Designing a minibinder against a Rhodococcus 2Fe-2S protein

The target is a 2Fe-2S iron-sulfur cluster-binding protein from Rhodococcus.

Target sequence: MTIINYMAQDGSNHSVRLSDGESLMRGALRAGVPGMVAECGGDLTCGTCHVYISEDWLDRAGTRTGDEEELLDLMEDVRNVSRLACQITVRDDMEGLTVVVANNE

Starting binder sequence: SIPAIFRAMLREHPELRPLIRNHFKMYKRVHKDPRKLRFLIRLLRRIRRKYRHNRRFVRHLNMLIREMRAMLQ

Predicted structure:
């Protein structure tokens, strides 16, 4: 079990306990985190699970997959710290990882 | 035309409007870039498989894919 922190666009903060192997998208959906739209449910077809990784955590959040990178290229407001939350599987070394939920509307 | 197909889809599939609108926005951003347009076609094929039981929606997706492939010729 690993605690992930989601900062929503409305200013609310959500600390969610995730099981090993659960994606950051799934944890946010289960907890009702505002802005986690995730239209495709993690199929890499929509991009509406977009988050920004806090820079302190960038090294531990893993790197974009090739398909993730290509989908991000179709999207707006992408930054160096942008990830698709469905592509980040939680690990024990991510305890306290903080992400900002992008505008996914 | 492709925009006309998207607009028909928005009218005819109200429960899928967020999905349709999102991909229409992607199309508008990328349609002049053949590499990105090819990727958008692949995304639409995956969506078609997911919604394969919705015959009317599949018909619209087939129209989009055909028109987008024609742009790449």
């Amino acid at each position: 079990m690993t605690i992930i922190n989601y900062m929503a666009q409305d200013g609310s903060n959500h600390s969610v306990r995730l099981s090993d192997g659960e994606s950051l998208m799934r944890g946010a959906l289960r907890a009702g985190v505002p802005g986690m739209v995730a239209e495709c449910g993690g199929d890499l077809t929509c991009g509406t699970c977009h988050v920004y990784i806090s820079e302190d955590w960038l090294d531990r959040a893993g790197t974009r997959t090739g398909d993730e990178e290509e989908l991000l290229d179709l999207m707006e407001d992408v930054r160096n710290v942008s990830r698709l939350a469905c592509q980040i599987t939680v690990r024990d070394d991510m305890e306290g990882l903080t992400v900002v939920v992008a505008n996914n509307e | 035309s492709i925009p006309a197909i998207f607009r028909a889809m928005l009218r005819e599939h109200p429960e899928l409007r967020p999905l349709i609108r999102n991909h229409f926005k992607m199309y508008k951003r990328v349609h002049k870039d053949p590499r990105k347009l090819r990727f958008l076609i692949r995304l639409l094929r995956r969506i078609r498989r997911k919604y394969r039981h919705n015959r009317r929606f599949v018909r619209h997706l087939n129209m989009l894919i055909r028109e987008m492939r024609a742009m790449l010729q």

Every structure and every verdict on binding here comes from computation, and none has been measured in an experiment.

Round 1 makes P18→V and K36→F in the starting binder, and the pair is predicted to diminish binding. Binder P18, in helix 2, only grazes target E39, while K36, in helix 3, hydrogen-bonds to the backbone of target D73 and rests against target L74. A phenylalanine side chain cannot donate a hydrogen bond, which may contribute, but the variant has no reliable modelled placement to confirm this. The starting sequence remains the working design.

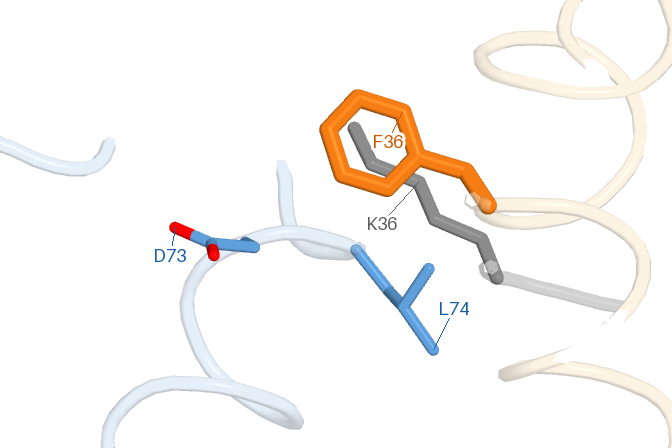
Binder K36→F is shown near target D73 and L74, with the old side chain in gray, the new one in orange and target residues in blue. In every panel, a dashed line is a polar contact in that particular model; the discussion ignores those that don't recur across predictions.

Round 2 tries R29→K and V30→F in helix 2, which together are predicted to be deleterious. Binder R29 hydrogen-bonds to the backbone of target L74 and forms a salt bridge with target E76, and V30 sits against the same leucine. How the variant docks is uncertain. Lysine keeps the charge but lacks arginine's reach and branched hydrogen-bonding group, and phenylalanine may be too bulky. Neither is kept.

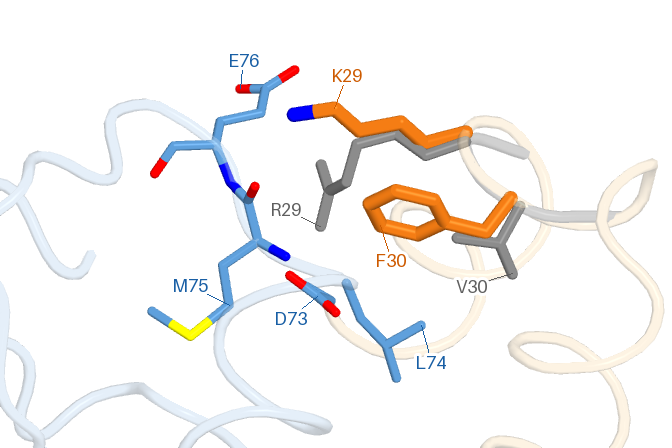
Binder R29→K and V30→F are overlaid on the earlier design's pose beside target D73, L74, M75 and E76.

In round 3, P18→K with K50→Q is predicted to be neutral. The new K18 lies against target E39, which proline hardly reaches. In helix 3, K50 has a salt bridge with target D43 and a hydrogen bond to the backbone of target C40, whereas Q50 only hydrogen-bonds to D43. A gain may offset a loss, or both changes may matter little. The working design is unchanged.

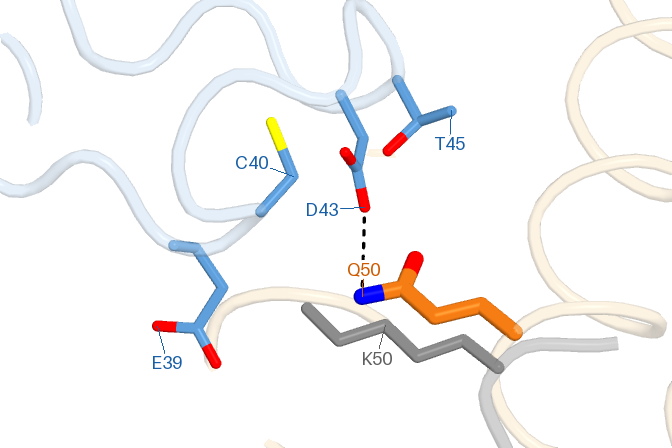
Binder K50→Q is shown with target E39, C40, D43 and T45.

Round 4 introduces L19→I and R21→A in helix 2 and is predicted to boost binding. The backbone of binder L19 hydrogen-bonds to target E39, while I19 merely brushes that residue. Position 21 has no lasting contact with the target before or after, so the contacts do not explain the gain. Both mutations enter the working design.

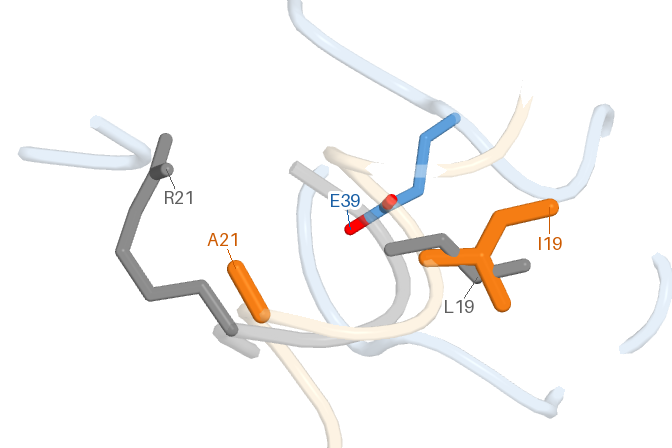
Binder L19→I and R21→A are shown with target E39.

Round 5 combines I19→L with R69→E, and the predicted effect is neutral. The restored leucine sits more fully against target E39, and binder position 69, in helix 4, makes no steady contact with either charge. This suggests that position 19 accepts either isomer, although the accompanying mutation prevents a clean comparison. The working design keeps I19 and R69.

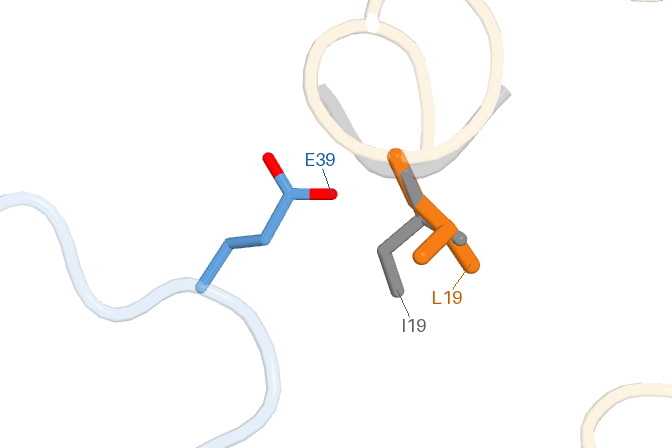
Binder I19→L is shown beside target E39.

Round 6, with R29→K and R35→Q, is predicted to diminish binding. K29 hydrogen-bonds to the backbone at target D73 and M75 instead of L74, and gives up arginine's salt bridge with target E76. In helix 3, Q35 loses the salt bridge that R35 makes with target D73. New packing appears against target V37, C46 and T48, but it apparently cannot make up for the lost charge pairing on this acidic surface. The variant is dropped.

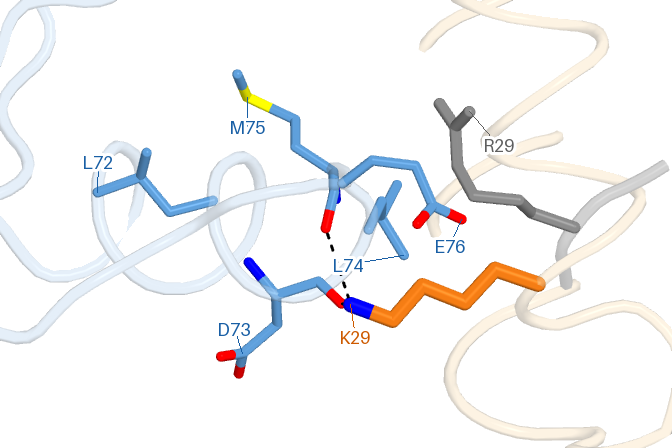
Binder R29→K is shown along the target stretch from L72 to E76.

Round 7 pairs R29→E with F39→M and is predicted to be deleterious. E29 puts a negative charge next to target E76, turning an attraction into a likely repulsion, although binder K25 takes over the salt bridge. In helix 3, M39 retains the ring's contacts with target E70 and L74 but not L71, and binder K36 shifts from target L74 to the backbone of D73. The charge reversal is a plausible cause, though it is not isolated. The working design stays as it is.

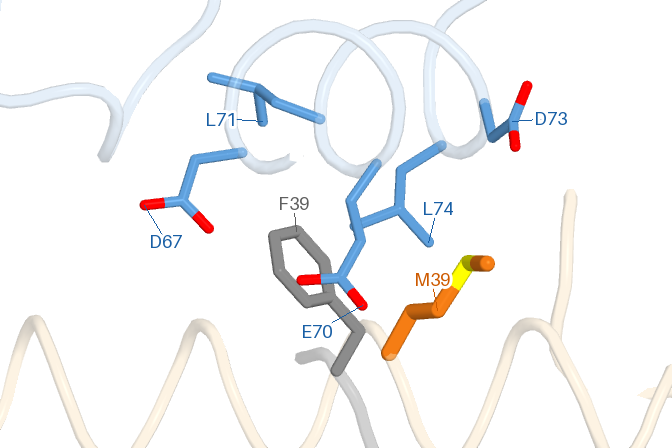
Binder F39→M is shown facing target D67, E70, L71, D73 and L74.

In round 8, M26→I and R29→K are predicted to diminish binding. Binder M26, in helix 2, spans target C46 and L74, while the shorter, branched isoleucine touches L74 and M75. K29 hydrogen-bonds to the backbone of target M75 but does not pair with E76, and binder V30 loses touch with target L74. A new salt bridge between binder R42 and target D67 seems insufficient to compensate, and both mutations are discarded.

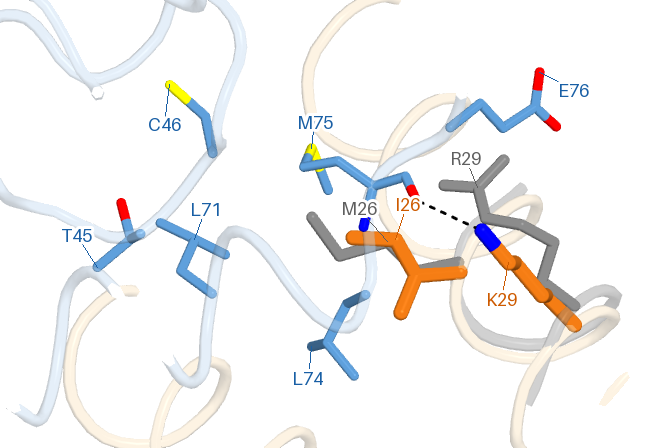
Binder M26→I and R29→K are shown among target residues including C46, L74, M75 and E76.

Round 9 makes K36→F and F39→Y, a combination predicted to be strongly deleterious. In the working design, K36 leans on target L74 and F39 covers target E70, L71 and L74. The variant cannot be placed with confidence, so any explanation is tentative. Tyrosine may push a polar hydroxyl against the leucines, and a ring at 36 may crowd the same patch while removing a positive charge. Neither is carried forward.

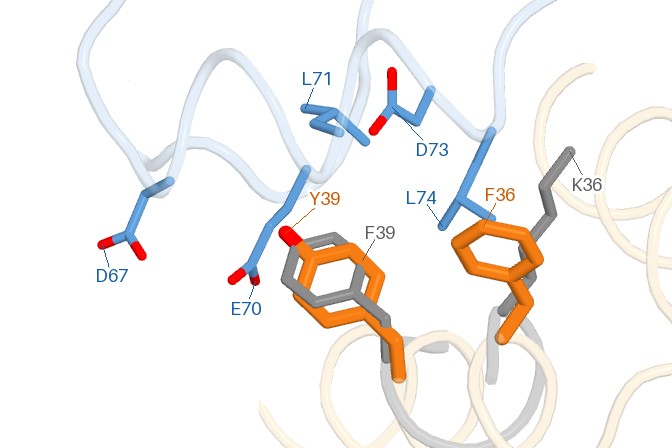
Binder K36→F and F39→Y are shown against target D67, E70, L71, D73 and L74.

Round 10 tests R35→Y with R42→L and is predicted to diminish binding. These helix 3 arginines form salt bridges with target D73 and E70, respectively. No dependable arrangement emerges for the variant, but uncharged side chains cannot reproduce those pairings, which may account for the result. Both arginines stay.

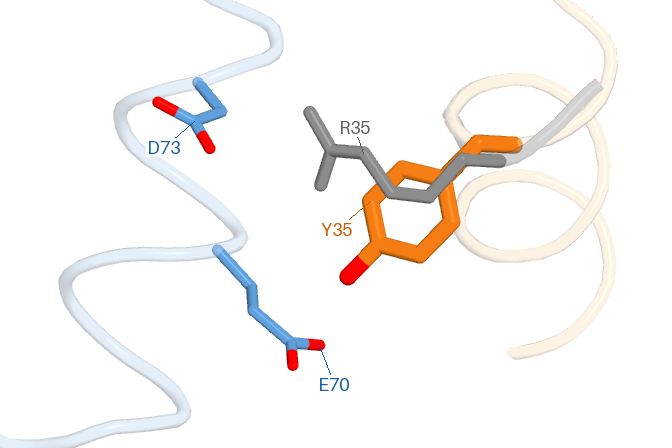
Binder R35→Y is shown near target E70 and D73.

In round 11, F39→W plus L43→Y is predicted to be deleterious. Binder F39 lies on target E70, L71 and L74, and L43, a helical turn away, lightly touches target L44, T45, L71 and L74. Enlarging both neighbors may overfill the space between the proteins, though the new contacts cannot be reliably modelled. The pair is set aside.

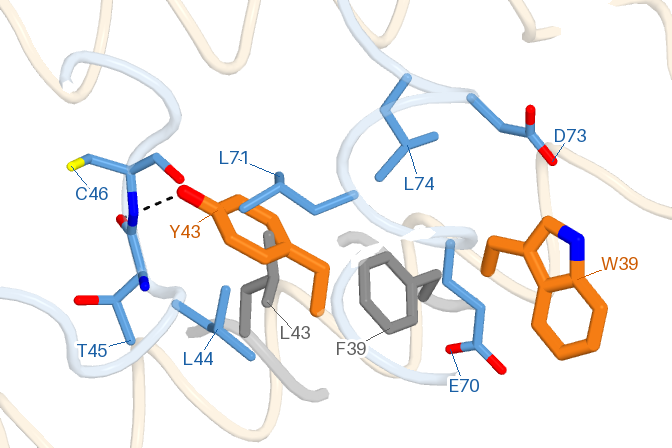
Binder F39→W and L43→Y are shown among target residues including L44, T45, E70, L71 and L74.

Round 12 brings in V30→M and R42→H, which are predicted to diminish binding sharply. Binder V30 nestles against target L74, and R42 pairs with target E70. The variant's position on the target is unresolved. Histidine is shorter than arginine and mostly uncharged at neutral pH, and methionine needs more room than valine, so either could contribute. The working design keeps V30 and R42.

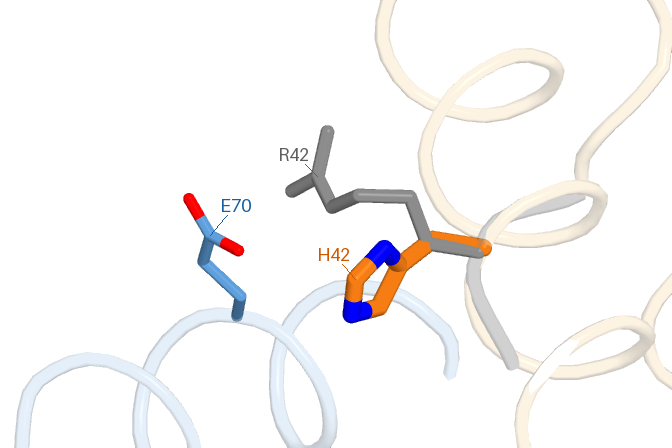
Binder R42→H is overlaid on the earlier design's pose next to target E70.

Round 13 makes R29→N and I47→L, with a predicted deleterious effect. Binder R29 engages target L74, M75 and E76, while I47, in helix 3, rests on target T45. The modelled complex is too uncertain to show what replaces these contacts. Asparagine is short and cannot form the salt bridge, and leucine's different branching may fit the threonine less well. Neither is adopted.

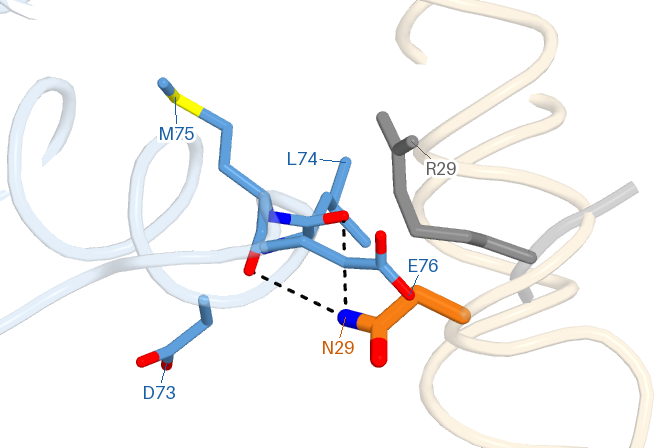
Binder R29→N is shown with target D73, L74, M75 and E76.

Round 14 pairs F39→M with I47→V and is predicted to be strongly beneficial. M39 keeps contact with target E70 and L74 while releasing L71, and the smaller V47 still rests on target T45. Around them, binder L43 settles onto target L71, L40 reaches target L74, and K36 trades its contact with that leucine for a hydrogen bond to the backbone of target D73. Slimmer side chains may let helix 3 seat more closely. Because F39→M also appears in the deleterious round 7, its value seems to depend on the accompanying mutation, and neither change can take sole credit. Both join the working design.

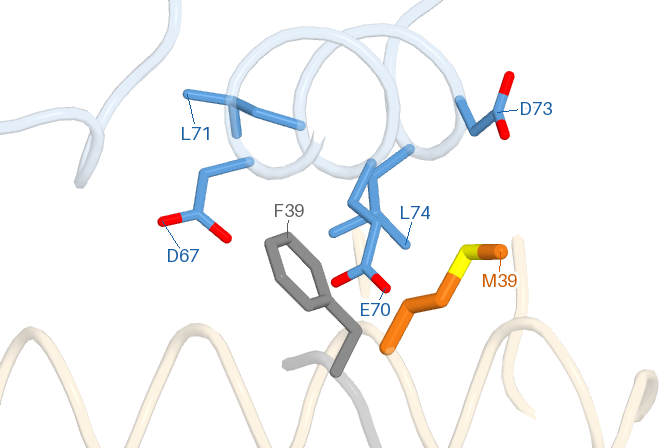
Binder F39→M is shown alongside target D67, E70, L71, D73 and L74.

In round 15, L40→F and K50→H are predicted to diminish binding. F40 touches target L74 just as leucine does, so the extra bulk finds no new partner. H50 stays against target D43 but exchanges the salt bridge for a hydrogen bond and no longer bonds to the backbone of target C40. Glutamine gives up the same interactions in the neutral round 3, so these losses may not be the whole explanation. L40 and K50 are retained.

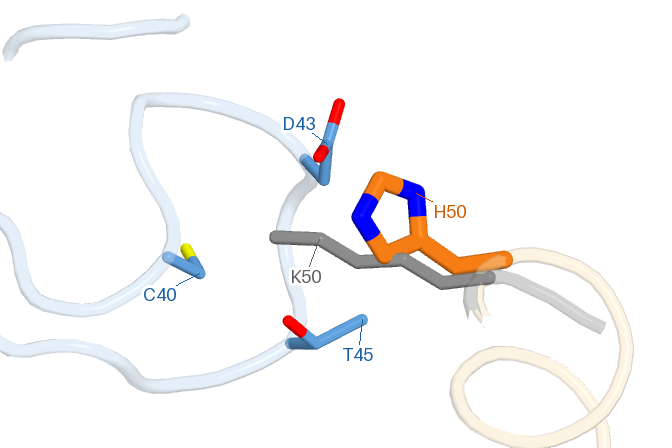
Binder K50→H is shown with target C40, D43 and T45.

Round 16 tries R29→L with L40→Q, and the prediction is strongly deleterious. Binder R29 bonds to target E76 and the backbone of L74, while L40 makes a nonpolar contact with that leucine. The variant has no trustworthy docked structure, but each mutation looks chemically mismatched, putting a hydrocarbon by a carboxylate or an amide by a hydrophobic side chain. The working design is unchanged.

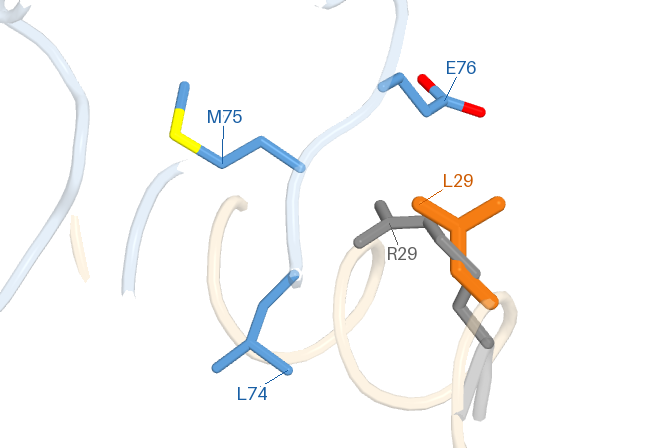
Binder R29→L is shown beside target L74, M75 and E76.

Round 17, with R42→L and L43→Q, is predicted to diminish binding greatly. L42 loses the salt bridge with target E70 and finds no steady replacement. Q43 remains against target L71 and L74, but swaps contact with T45 for a hydrogen bond to the backbone of target L44. Further away, binder R29 loses its bonds to target L74 and E76 and takes over from K36 at the backbone of target D73. Lost charge pairing and a polar amide among leucines plausibly outweigh new packing on target V37 and T48. The variant is not kept.

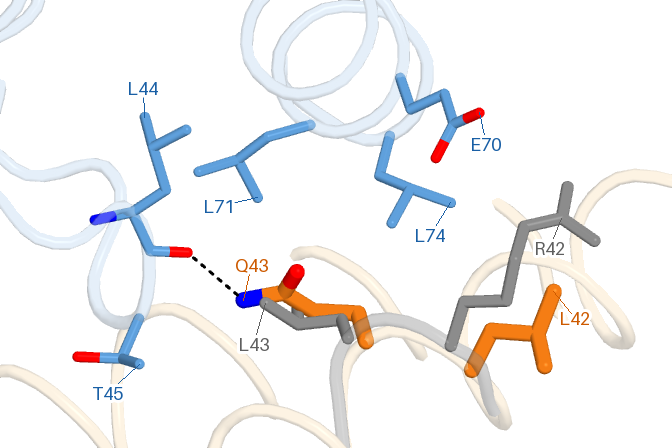
Binder R42→L and L43→Q are shown with target L44, T45, E70, L71 and L74.

Round 18 makes A4→R and N22→I and is predicted to boost binding greatly. In helix 2, N22 hydrogen-bonds to the backbone of target C46, whereas I22 lies against target E39 and C46. Nonpolar packing may suit this loop surface better than a hydrogen bond that competes with water. Binder position 4, in helix 1, has no steady target contact in either form, but added positive charge could favor an acidic partner from a distance, so the credit cannot be divided. Both mutations are carried forward.

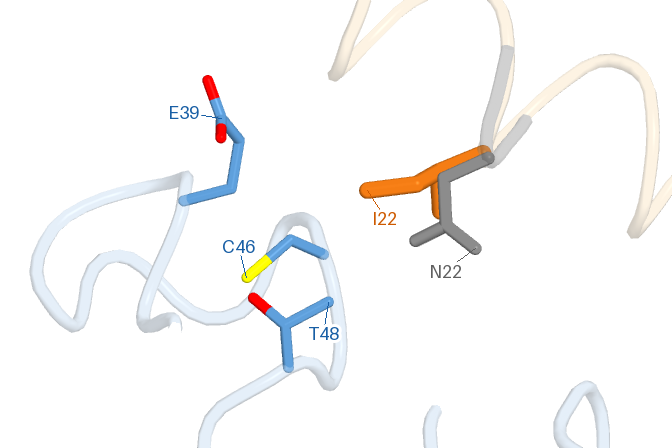
Binder N22→I is shown near target E39, C46 and T48.

The best design overall is the one from round 18, which carries A4→R, L19→I, R21→A, N22→I, F39→M and I47→V. It is predicted to bind far better than the starting binder, and its interface is modelled with confidence.

Final binder sequence: SIPRIFRAMLREHPELRPIIAIHFKMYKRVHKDPRKLRMLIRLLRRVRRKYRHNRRFVRHLNMLIREMRAMLQ

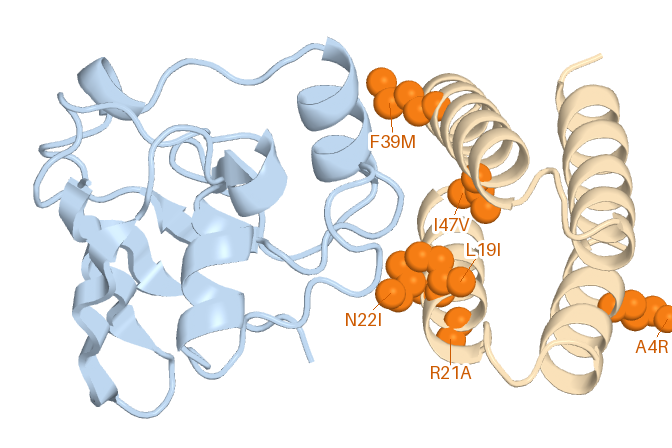
The whole final complex is shown with the target in pale blue, the binder in pale orange and the side chains that differ from the start as orange spheres.

The predictions favor a binder whose helices 2 and 3 present a nonpolar center of moderately sized side chains. Binder M26, V30, M39, L40 and L43 gather around target L74, with L43 also reaching target L71 and joining V47 on target T45. Binder P18, I19 and I22 cover the target loop residues E39 and C46.

Around that center, the predictions favor long, positively charged side chains. Binder R29, R35, R42, R46 and K50 pair with target E76, D73, E70, D67 and D43, respectively, and binder H23, R29, K36, R46 and K50 hydrogen-bond to the target backbone. Every variant that replaces R29, R35 or R42 is predicted to be deleterious, even with lysine at 29.

Since the mutations all come in pairs, these are trends and not isolated effects. On that footing, the predictions favor keeping those arginines and a compact aliphatic center, while avoiding new aromatic residues at binder positions 30, 36, 39, 40 and 43, glutamine at 40 or 43, and negative charge facing target E76.